# Fitting a nanobody to a DUF1508 domain

How does a binder grip a surface where greasy rings, charges and bare backbone lie side by side? The target here, a DUF1508 domain-containing protein from Actinomycetota, posed that problem. Its strands displayed tryptophans, while its loops mixed lysines with glycines, which have no side chain to hold.

Target sequence: MRFEIKADKGGNYSWWLISSNGQTVAWAGESFASKSNAKRAASSFKAGASAAAFEVYEDKGGHYRWRARRGGNTVAVGGEAFASKSNAQRAADNVQGKAGDADLGE

Starting nanobody: QVQLQESGGGLVQAGGSLRLSCAASGTIGDLIKMGWYRQAPGKEREFVATIFETGATNYADSVKGRFTISRDNAKNTVYLQMNSLKPEDTAVYYCAVSETPFDEDDYWGQGTQVTVSS

Computed backbone of the complex, before any changes:
């Protein structure tokens, strides 16, 4: 896994967590006004992922998604929606277990 | 498939206020992000504000402290409260929404005119 910091069409930045096969497995759930703010948010999630509360929830369309919460804030969101709760939970567990070892660069 | 209905534009004096609304219909799931962009004549479209499903917001520096974005998830509606309006805020305002985090999946409204006279 590696973090990527990318600009959106509005000129704001977010972080994206990319698996070795190129899939987006997580992102910040928001964008930030600067690249350094996005990188700081990625670094904070990387350091705190093992302690964050990962929750799976059902969206309005009946698909399953996950989010990670710390201190009352959402700090990461899953990269996709899943047809089954068990697949969403497995995806959440995989990010929680691996994010601390993901490459962020300097 | 997702359809956007914008409202609330018009003519206003400098220092005045307007509230824009944009209601989305035909969604399959939750709206991950909703936002406003604007385009003045002869200029590129520029970012105004975004609100995410998480509740987080971003504003362009030019509107920060004067504009407030909010959303009503039950109505799939995004609002832009515009206070202390200036002539340079004159533009067509577009709402954009997405059911995914990716920019290529955005749906766009047709735009509503805001004109601020001095």
């Amino acid at each position: 896994m590696r973090f990527e910091i990318k600009a959106d069409k509005g000129g704001n930045y977010s972080w994206w967590l990319i698996s070795s096969n190129g899939q987006t497995v997580a992102w910040a759930g928001e964008s930030f006004a600067s690249k350094s703010n996005a990188k700081r948010a990625a670094s904070s999630f990387k350091a705190g992922a093992s302690a964050a509360a990962f929750e799976v929830y059902e969206d309005k369309g009946g698909h399953y998604r996950w989010r990670a919460r710390r201190g009352g804030n959402t700090v990461a969101v899953g990269g996709e929606a899943f047809a089954s709760k068990s697949n969403a939970q497995r995806a959440a567990d995989n990010v929680q277990g691996k994010a601390g070892d993901a490459d962020l660069g300097e | 498939q997702v359809q956007l209905q914008e409202s609330g534009g018009g003519l206003v004096q400098a220092g005045g206020s307007l509230r824009l609304s944009c209601a989305a219909s035909g969604t399959i799931g939750d709206l991950i992000k909703m936002g406003w962009y604007r385009q003045a004549p002869g200029k590129e479209r520029e970012f105004v504000a975004t609100i995410f499903e998480t509740g987080a917001t971003n504003y362009a520096d030019s509107v920060k402290g004067r504009f407030t974005i909010s959303r009503d998830n039950a109505k799939n509606t995004v609002y832009l409260q515009m206070n202390s309006l200036k002539p340079e805020d004159t533009a067509v305002y577009y709402c954009a929404v997405s059911e995914t985090p990716f920019d290529e999946d955005d749906y766009w409204g047709q735009g509503t005119q805001v004109t601020v006279s001095s």

Residues are numbered sequentially along each chain, without an antibody numbering scheme. All structures and binding outcomes here were computed, not measured. A script chose the mutations, and each candidate was built on, and compared with, the best design so far.

## 1. F102D

The F102D variant's predicted affinity was far lower. Phe102, in the binder's CDR3 loop, had rested against the target's Trp16 and Thr24. With aspartate, no reliable complex emerged, perhaps because this design depended on the ring's nonpolar contact.

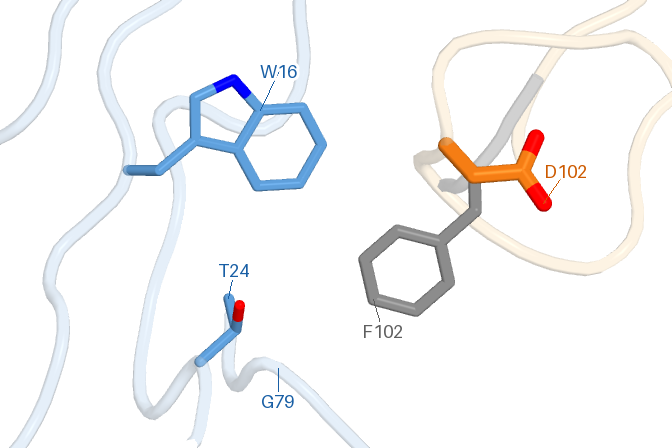
F102D overlaid on the earlier pose near target Trp16, Thr24 and Gly79, with the old side chain gray, the new one orange and target residues blue. Dashes in these pictures mark polar contacts in a single prediction; the description keeps to bonds found in a majority of the models.

## 2. D106Y

The computed verdict on D106Y was strongly detrimental. Asp106 in CDR3 had formed a salt bridge with the target's Lys9. Tyrosine cannot supply that negative charge, which may explain why the binder found no convincing placement.

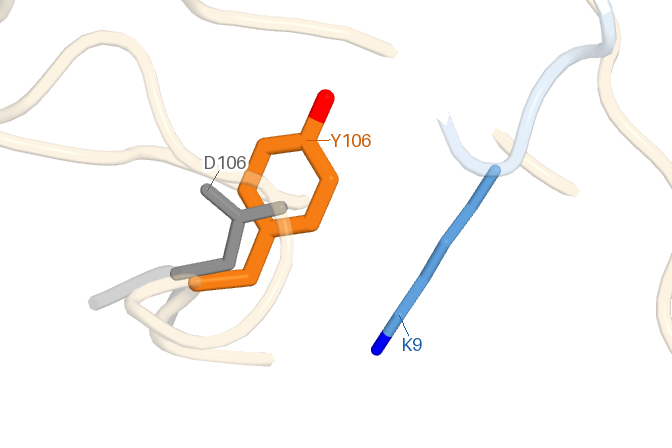
D106Y beside target Lys9.

## 3. D103S

With D103S, predicted binding went down sharply. Asp103 in CDR3 had lain against the target's Asp8 and Lys9, hydrogen bonding to Lys9 through both its backbone and its side chain. Serine, shorter and neutral, probably could not reproduce that arrangement, and the pose became uncertain.

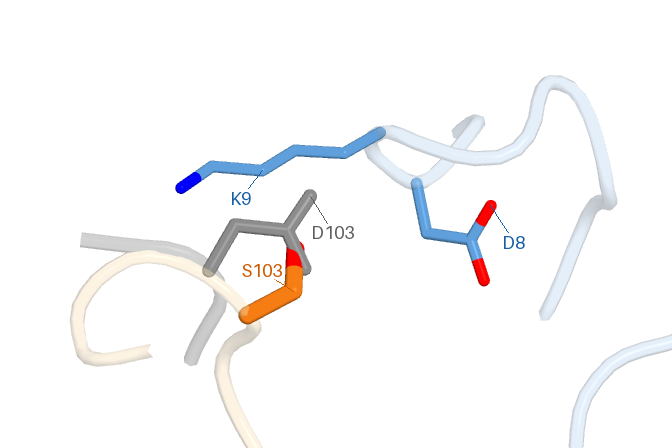
D103S beside target Asp8 and Lys9.

## 4. F52N

F52N probably impaired binding severely. Phe52 in CDR2 had spread across the target's Trp27, Gly29, Glu30 and Ser31. A small polar amide offers little of that flat surface, and the variant had no dependable pose.

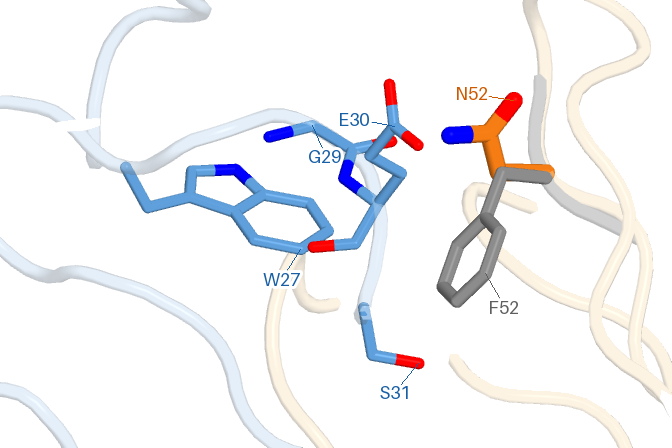
F52N overlaid on the earlier pose near target Trp27, Gly29, Glu30 and Ser31.

## 5. N58D

Modelled affinity was much lower with N58D. Asn58 in CDR2 had touched the target's Asn12 and hydrogen bonded to Ser31. Aspartate has nearly the same shape, so the failure to dock convincingly suggested that negative charge was unwelcome here.

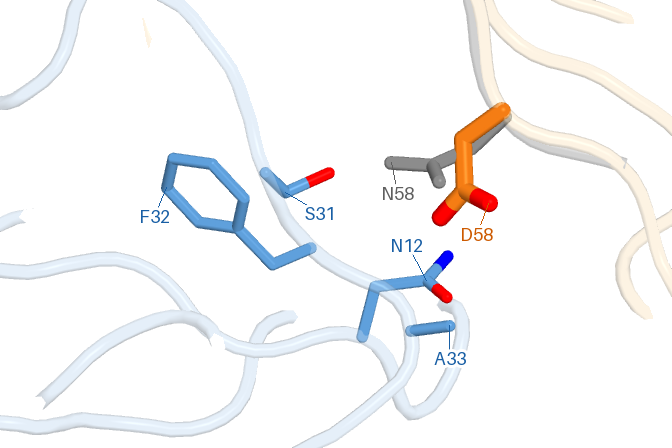
N58D overlaid on the earlier pose near target Asn12, Ser31, Phe32 and Ala33.

## 6. D103E

D103E was predicted to be very harmful. Glutamate kept the charge of the binder's Asp103 but added a carbon, and no trustworthy complex formed. The hydrogen bond to the backbone of target Lys9 apparently required a precise reach.

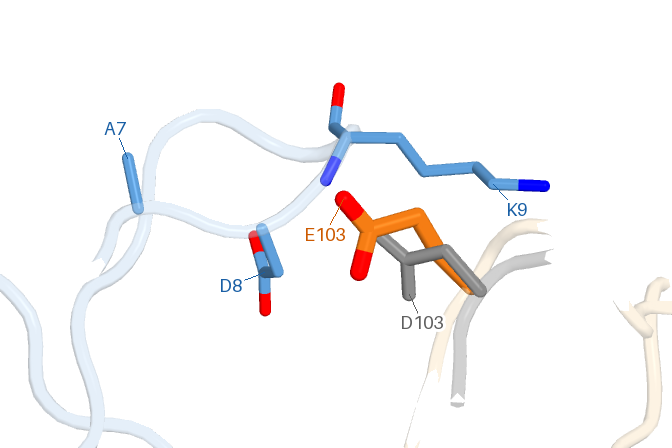
D103E overlaid on the earlier pose near target Ala7, Asp8 and Lys9.

## 7. F52A

Making F52A sent computed binding steeply down. Alanine removed the ring covering the target's Trp27 and neighboring loop, leaving no clear pose. Since polar and nonpolar replacements had both failed, the ring's broad surface seemed to be what mattered.

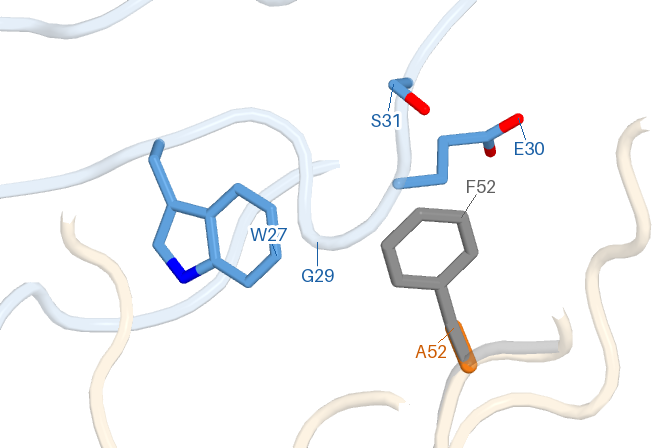
F52A overlaid on the earlier pose near target Trp27, Gly29, Glu30 and Ser31.

## 8. D30Y

D30Y likely weakened binding greatly. Asp30 in CDR1 had sat against the target's Asp59 and Lys60, hydrogen bonding to the Lys60 backbone. Tyrosine was probably too long to keep that bond, and the binder's placement became doubtful.

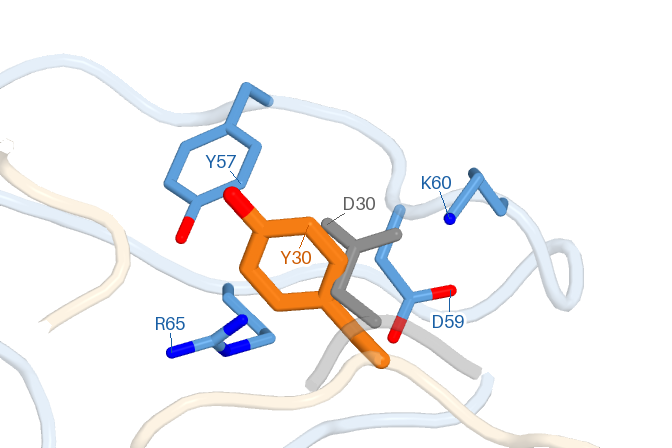
D30Y overlaid on the earlier pose near target Tyr57, Asp59, Lys60 and Arg65.

## 9. I28R

The I28R variant's predicted affinity was higher. Ile28 in CDR1 had only grazed the target's Gly61, and arginine brushed both Gly61 and His63. Such faint contacts did not explain the gain. I28R was carried forward.

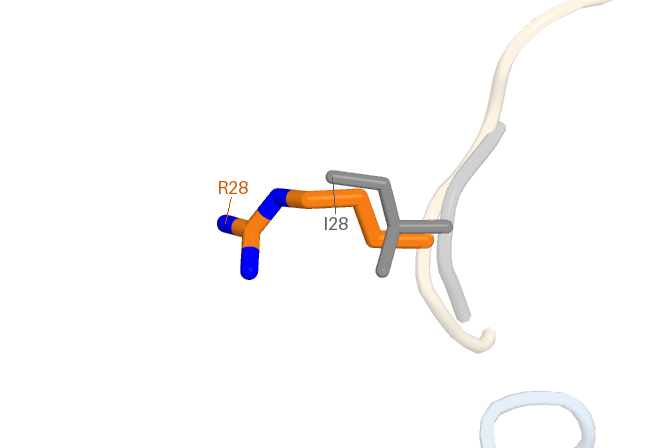
I28R, with no target residue close enough to be drawn.

## 10. D30E

The computed verdict on D30E was a large loss. In the updated binder, Asp30 touched target Asp59, bonded to the Lys60 backbone and formed a salt bridge with Arg65. Glutamate merely skimmed Asp59 and Lys60, suggesting that length mattered even with charge preserved. Elsewhere, binder Glu53 gained a hydrogen bond to target Tyr57, while binder Asn58 left target Asn12.

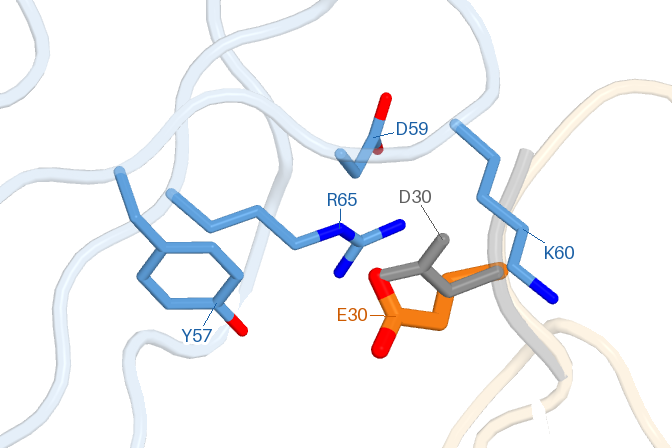
D30E near target Tyr57, Asp59, Lys60 and Arg65.

## 11. D106Y

With D106Y, now alongside Arg28, predicted binding went down. This time tyrosine settled against the target's Lys9, replacing the salt bridge with apparently less useful packing. The binder's Thr54 also lost its hydrogen bond to the backbone of target Gly29.

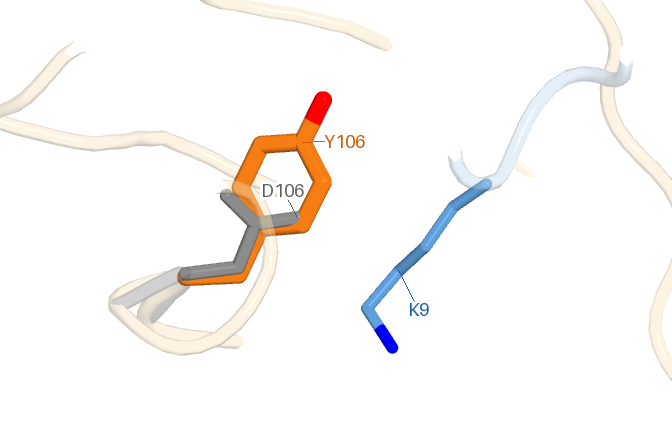
D106Y beside target Lys9.

## 12. D103R

D103R probably damaged binding badly. Arginine put a long, positive side chain where aspartate had bonded to the target's Lys9, and no credible pose remained. Both its size and its charge may have been at fault.

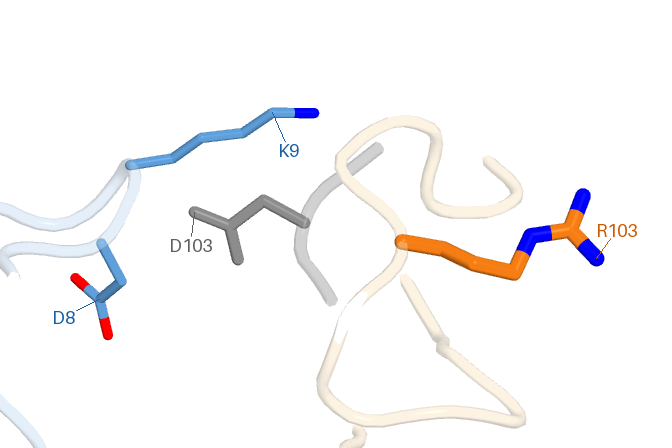
D103R overlaid on the earlier pose near target Asp8 and Lys9.

## 13. R28Y/D30Y/F52K

Modelled affinity was far lower for R28Y/D30Y/F52K. The binder gave up the peripheral Arg28, the Asp30 that bonded to target Lys60, and the ring over target Trp27, and its pose was unresolved. Blame could not be divided, although changes at positions 30 and 52 had already fared poorly alone.

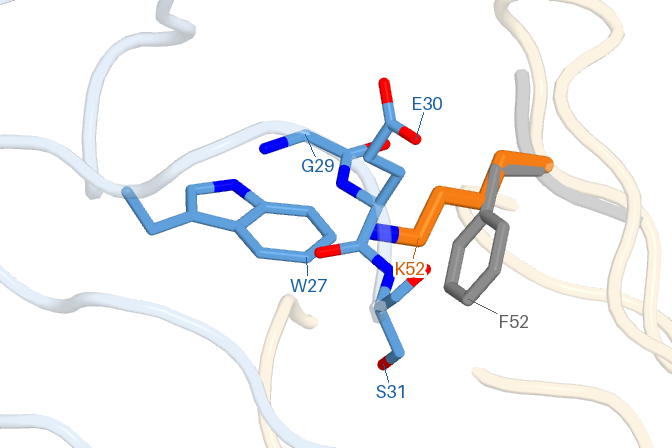
F52K overlaid on the earlier pose near target Trp27, Gly29, Glu30 and Ser31.

## 14. D106L

D106L was predicted to be detrimental. Like tyrosine, leucine leaned on the target's Lys9 without pairing with its charge. Binder Asn58 gained contact with target Ser31, but in this background the salt bridge seemed worth more.

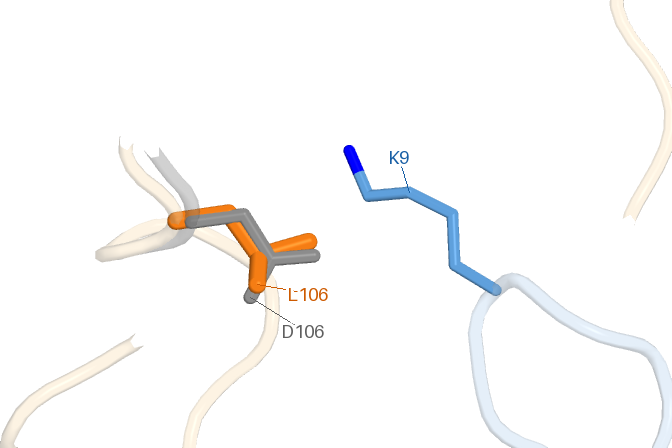
D106L beside target Lys9.

## 15. N58I

Making N58I raised computed binding. Isoleucine surrendered the hydrogen bond to the backbone of target Ser31, kept contact with Asn12 and reached Phe32 and Ala33. Those nonpolar neighbors plausibly explained why it suited a spot where aspartate had not. N58I joined I28R in the best design so far.

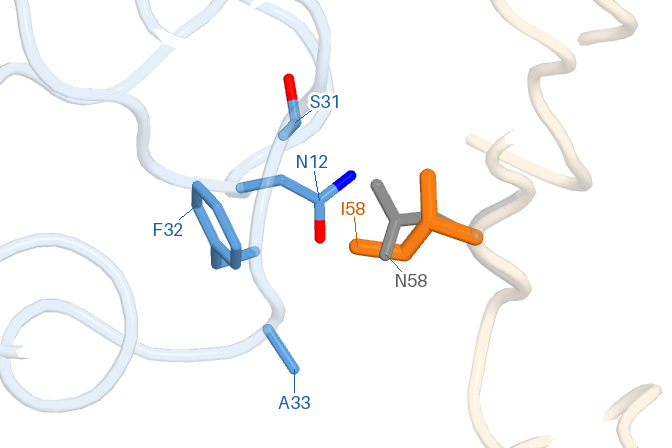
N58I near target Asn12, Ser31, Phe32 and Ala33.

## 16. K33R

K33R probably made little difference to binding. Lys33 in CDR1 had no consistent partner, whereas arginine formed a salt bridge with the target's Asp8. Framework Tyr37 lost contact with target Gly10, perhaps offsetting that gain. The mutation was not retained.

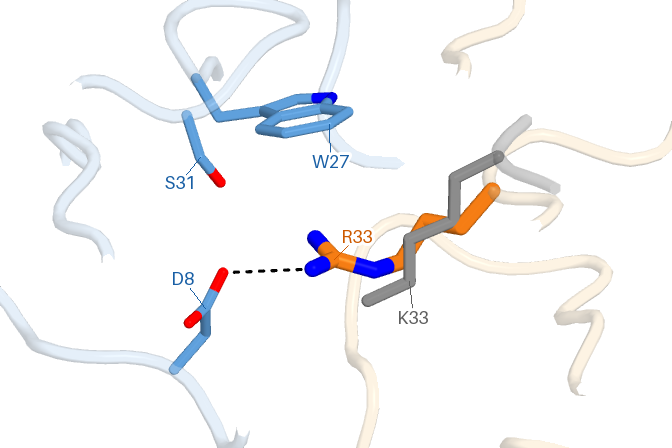
K33R near target Asp8, Trp27 and Ser31.

## 17. A56V

Predicted affinity was much lower with A56V. Both side chains at this CDR2 position touched the target's Glu30, but with valine, the binder's Thr54 lost its hydrogen bond and packing with target Gly29. The branched side chain may have pried the loops apart.

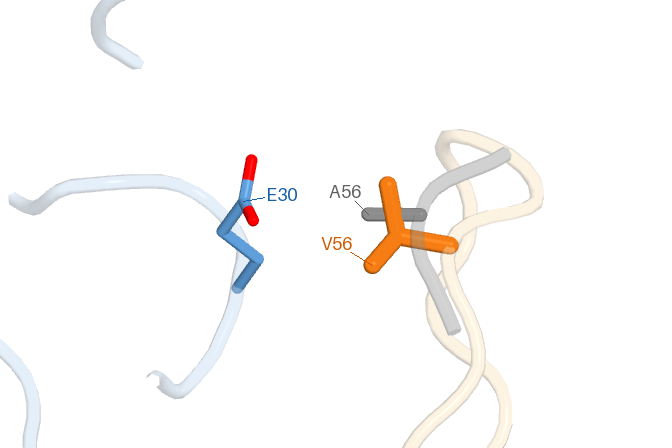
A56V beside target Glu30.

## 18. K33R/F102D/D106Y

The computed verdict on K33R/F102D/D106Y was beneficial, and all three were carried forward. Arg33 now lay against the target's Trp27. Asp102 traded phenylalanine's contacts with Trp16 and Thr24 for a hydrogen bond to Thr24, and Tyr106 rested on Lys9 in place of the salt bridge.

The binder's Pro101 exchanged packing on target Trp16 for a backbone hydrogen bond to it, and reached target Gly79. Binder Tyr37 bonded to the backbone of target Gly10, while binder Asp103 lost its own backbone bond to Lys9.

None of these mutations had helped alone, although F102D and D106Y had been tried only in earlier backgrounds. CDR3 may have resettled around the combination, but no single mutation could take the credit.

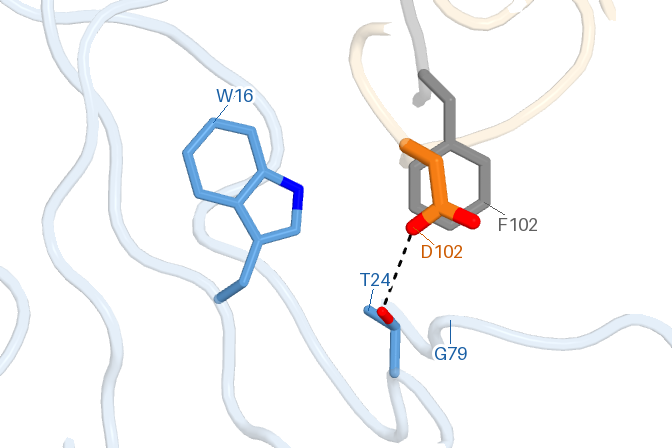
F102D near target Trp16, Thr24 and Gly79.

## 19. T54L

With T54L, predicted binding dropped heavily. Thr54 in CDR2 had hydrogen bonded to the backbone of target Gly29 and touched Gly29 and Thr74. Leucine, lacking a hydroxyl, contacted Tyr57 and Arg67 instead. New contacts from binder Asp30 to target Lys60 and binder Glu53 to target Tyr57 apparently could not compensate. The mutation was dropped.

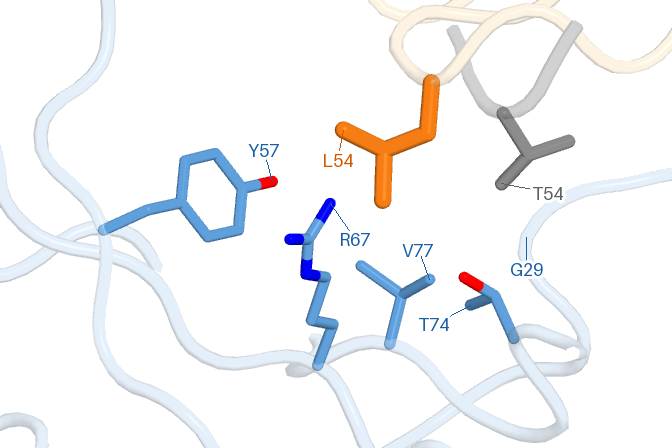
T54L near target Gly29, Tyr57, Arg67, Thr74 and Val77.

## What this target wants

The best design overall was candidate 18, carrying I28R/K33R/N58I/F102D/D106Y. Its modelled interface was confident, and its predicted binding was far better than the starting nanobody's.

Final nanobody: QVQLQESGGGLVQAGGSLRLSCAASGTRGDLIRMGWYRQAPGKEREFVATIFETGATIYADSVKGRFTISRDNAKNTVYLQMNSLKPEDTAVYYCAVSETPDDEDYYWGQGTQVTVSS

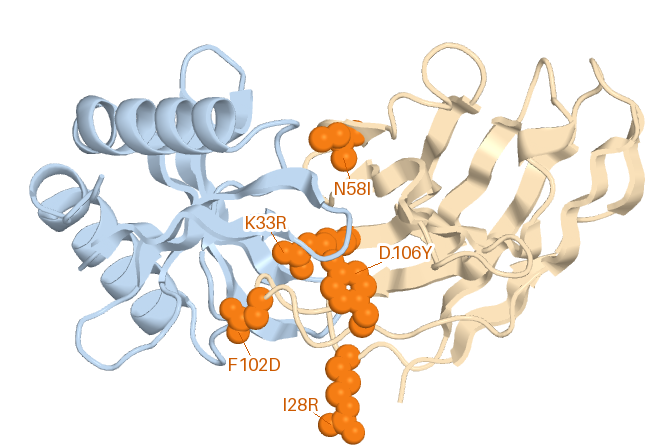
The final complex, with the target pale blue, the binder pale orange and side chains that differ from the start as orange spheres.

The predictions favored short polar side chains against the target's loop backbone: binder Asp30 at Lys60, Thr54 at Gly29 and Asp103 at Lys9. Every replacement tried at these positions fared much worse, even glutamate for aspartate. Both aspartates were favored despite sitting near like charges, the target's Asp59 and Asp8.

They also favored an aromatic ring at binder position 52, covering target Trp27 with support from binder Ile32, Arg33 and Pro101. Position 56 did best small, and position 58 nonpolar, facing target Phe32. Arginine helped at position 28 for no evident structural reason.

Binder positions 102 and 106 depended on context. Phenylalanine and aspartate, respectively, beat every single replacement tried, while Asp102 and Tyr106 were favored only as a set with Arg33. Elsewhere, the predictions argued against removing the ring at 52, adding bulk at 56, placing negative charge at 58, or changing the side chains that held the target's backbone.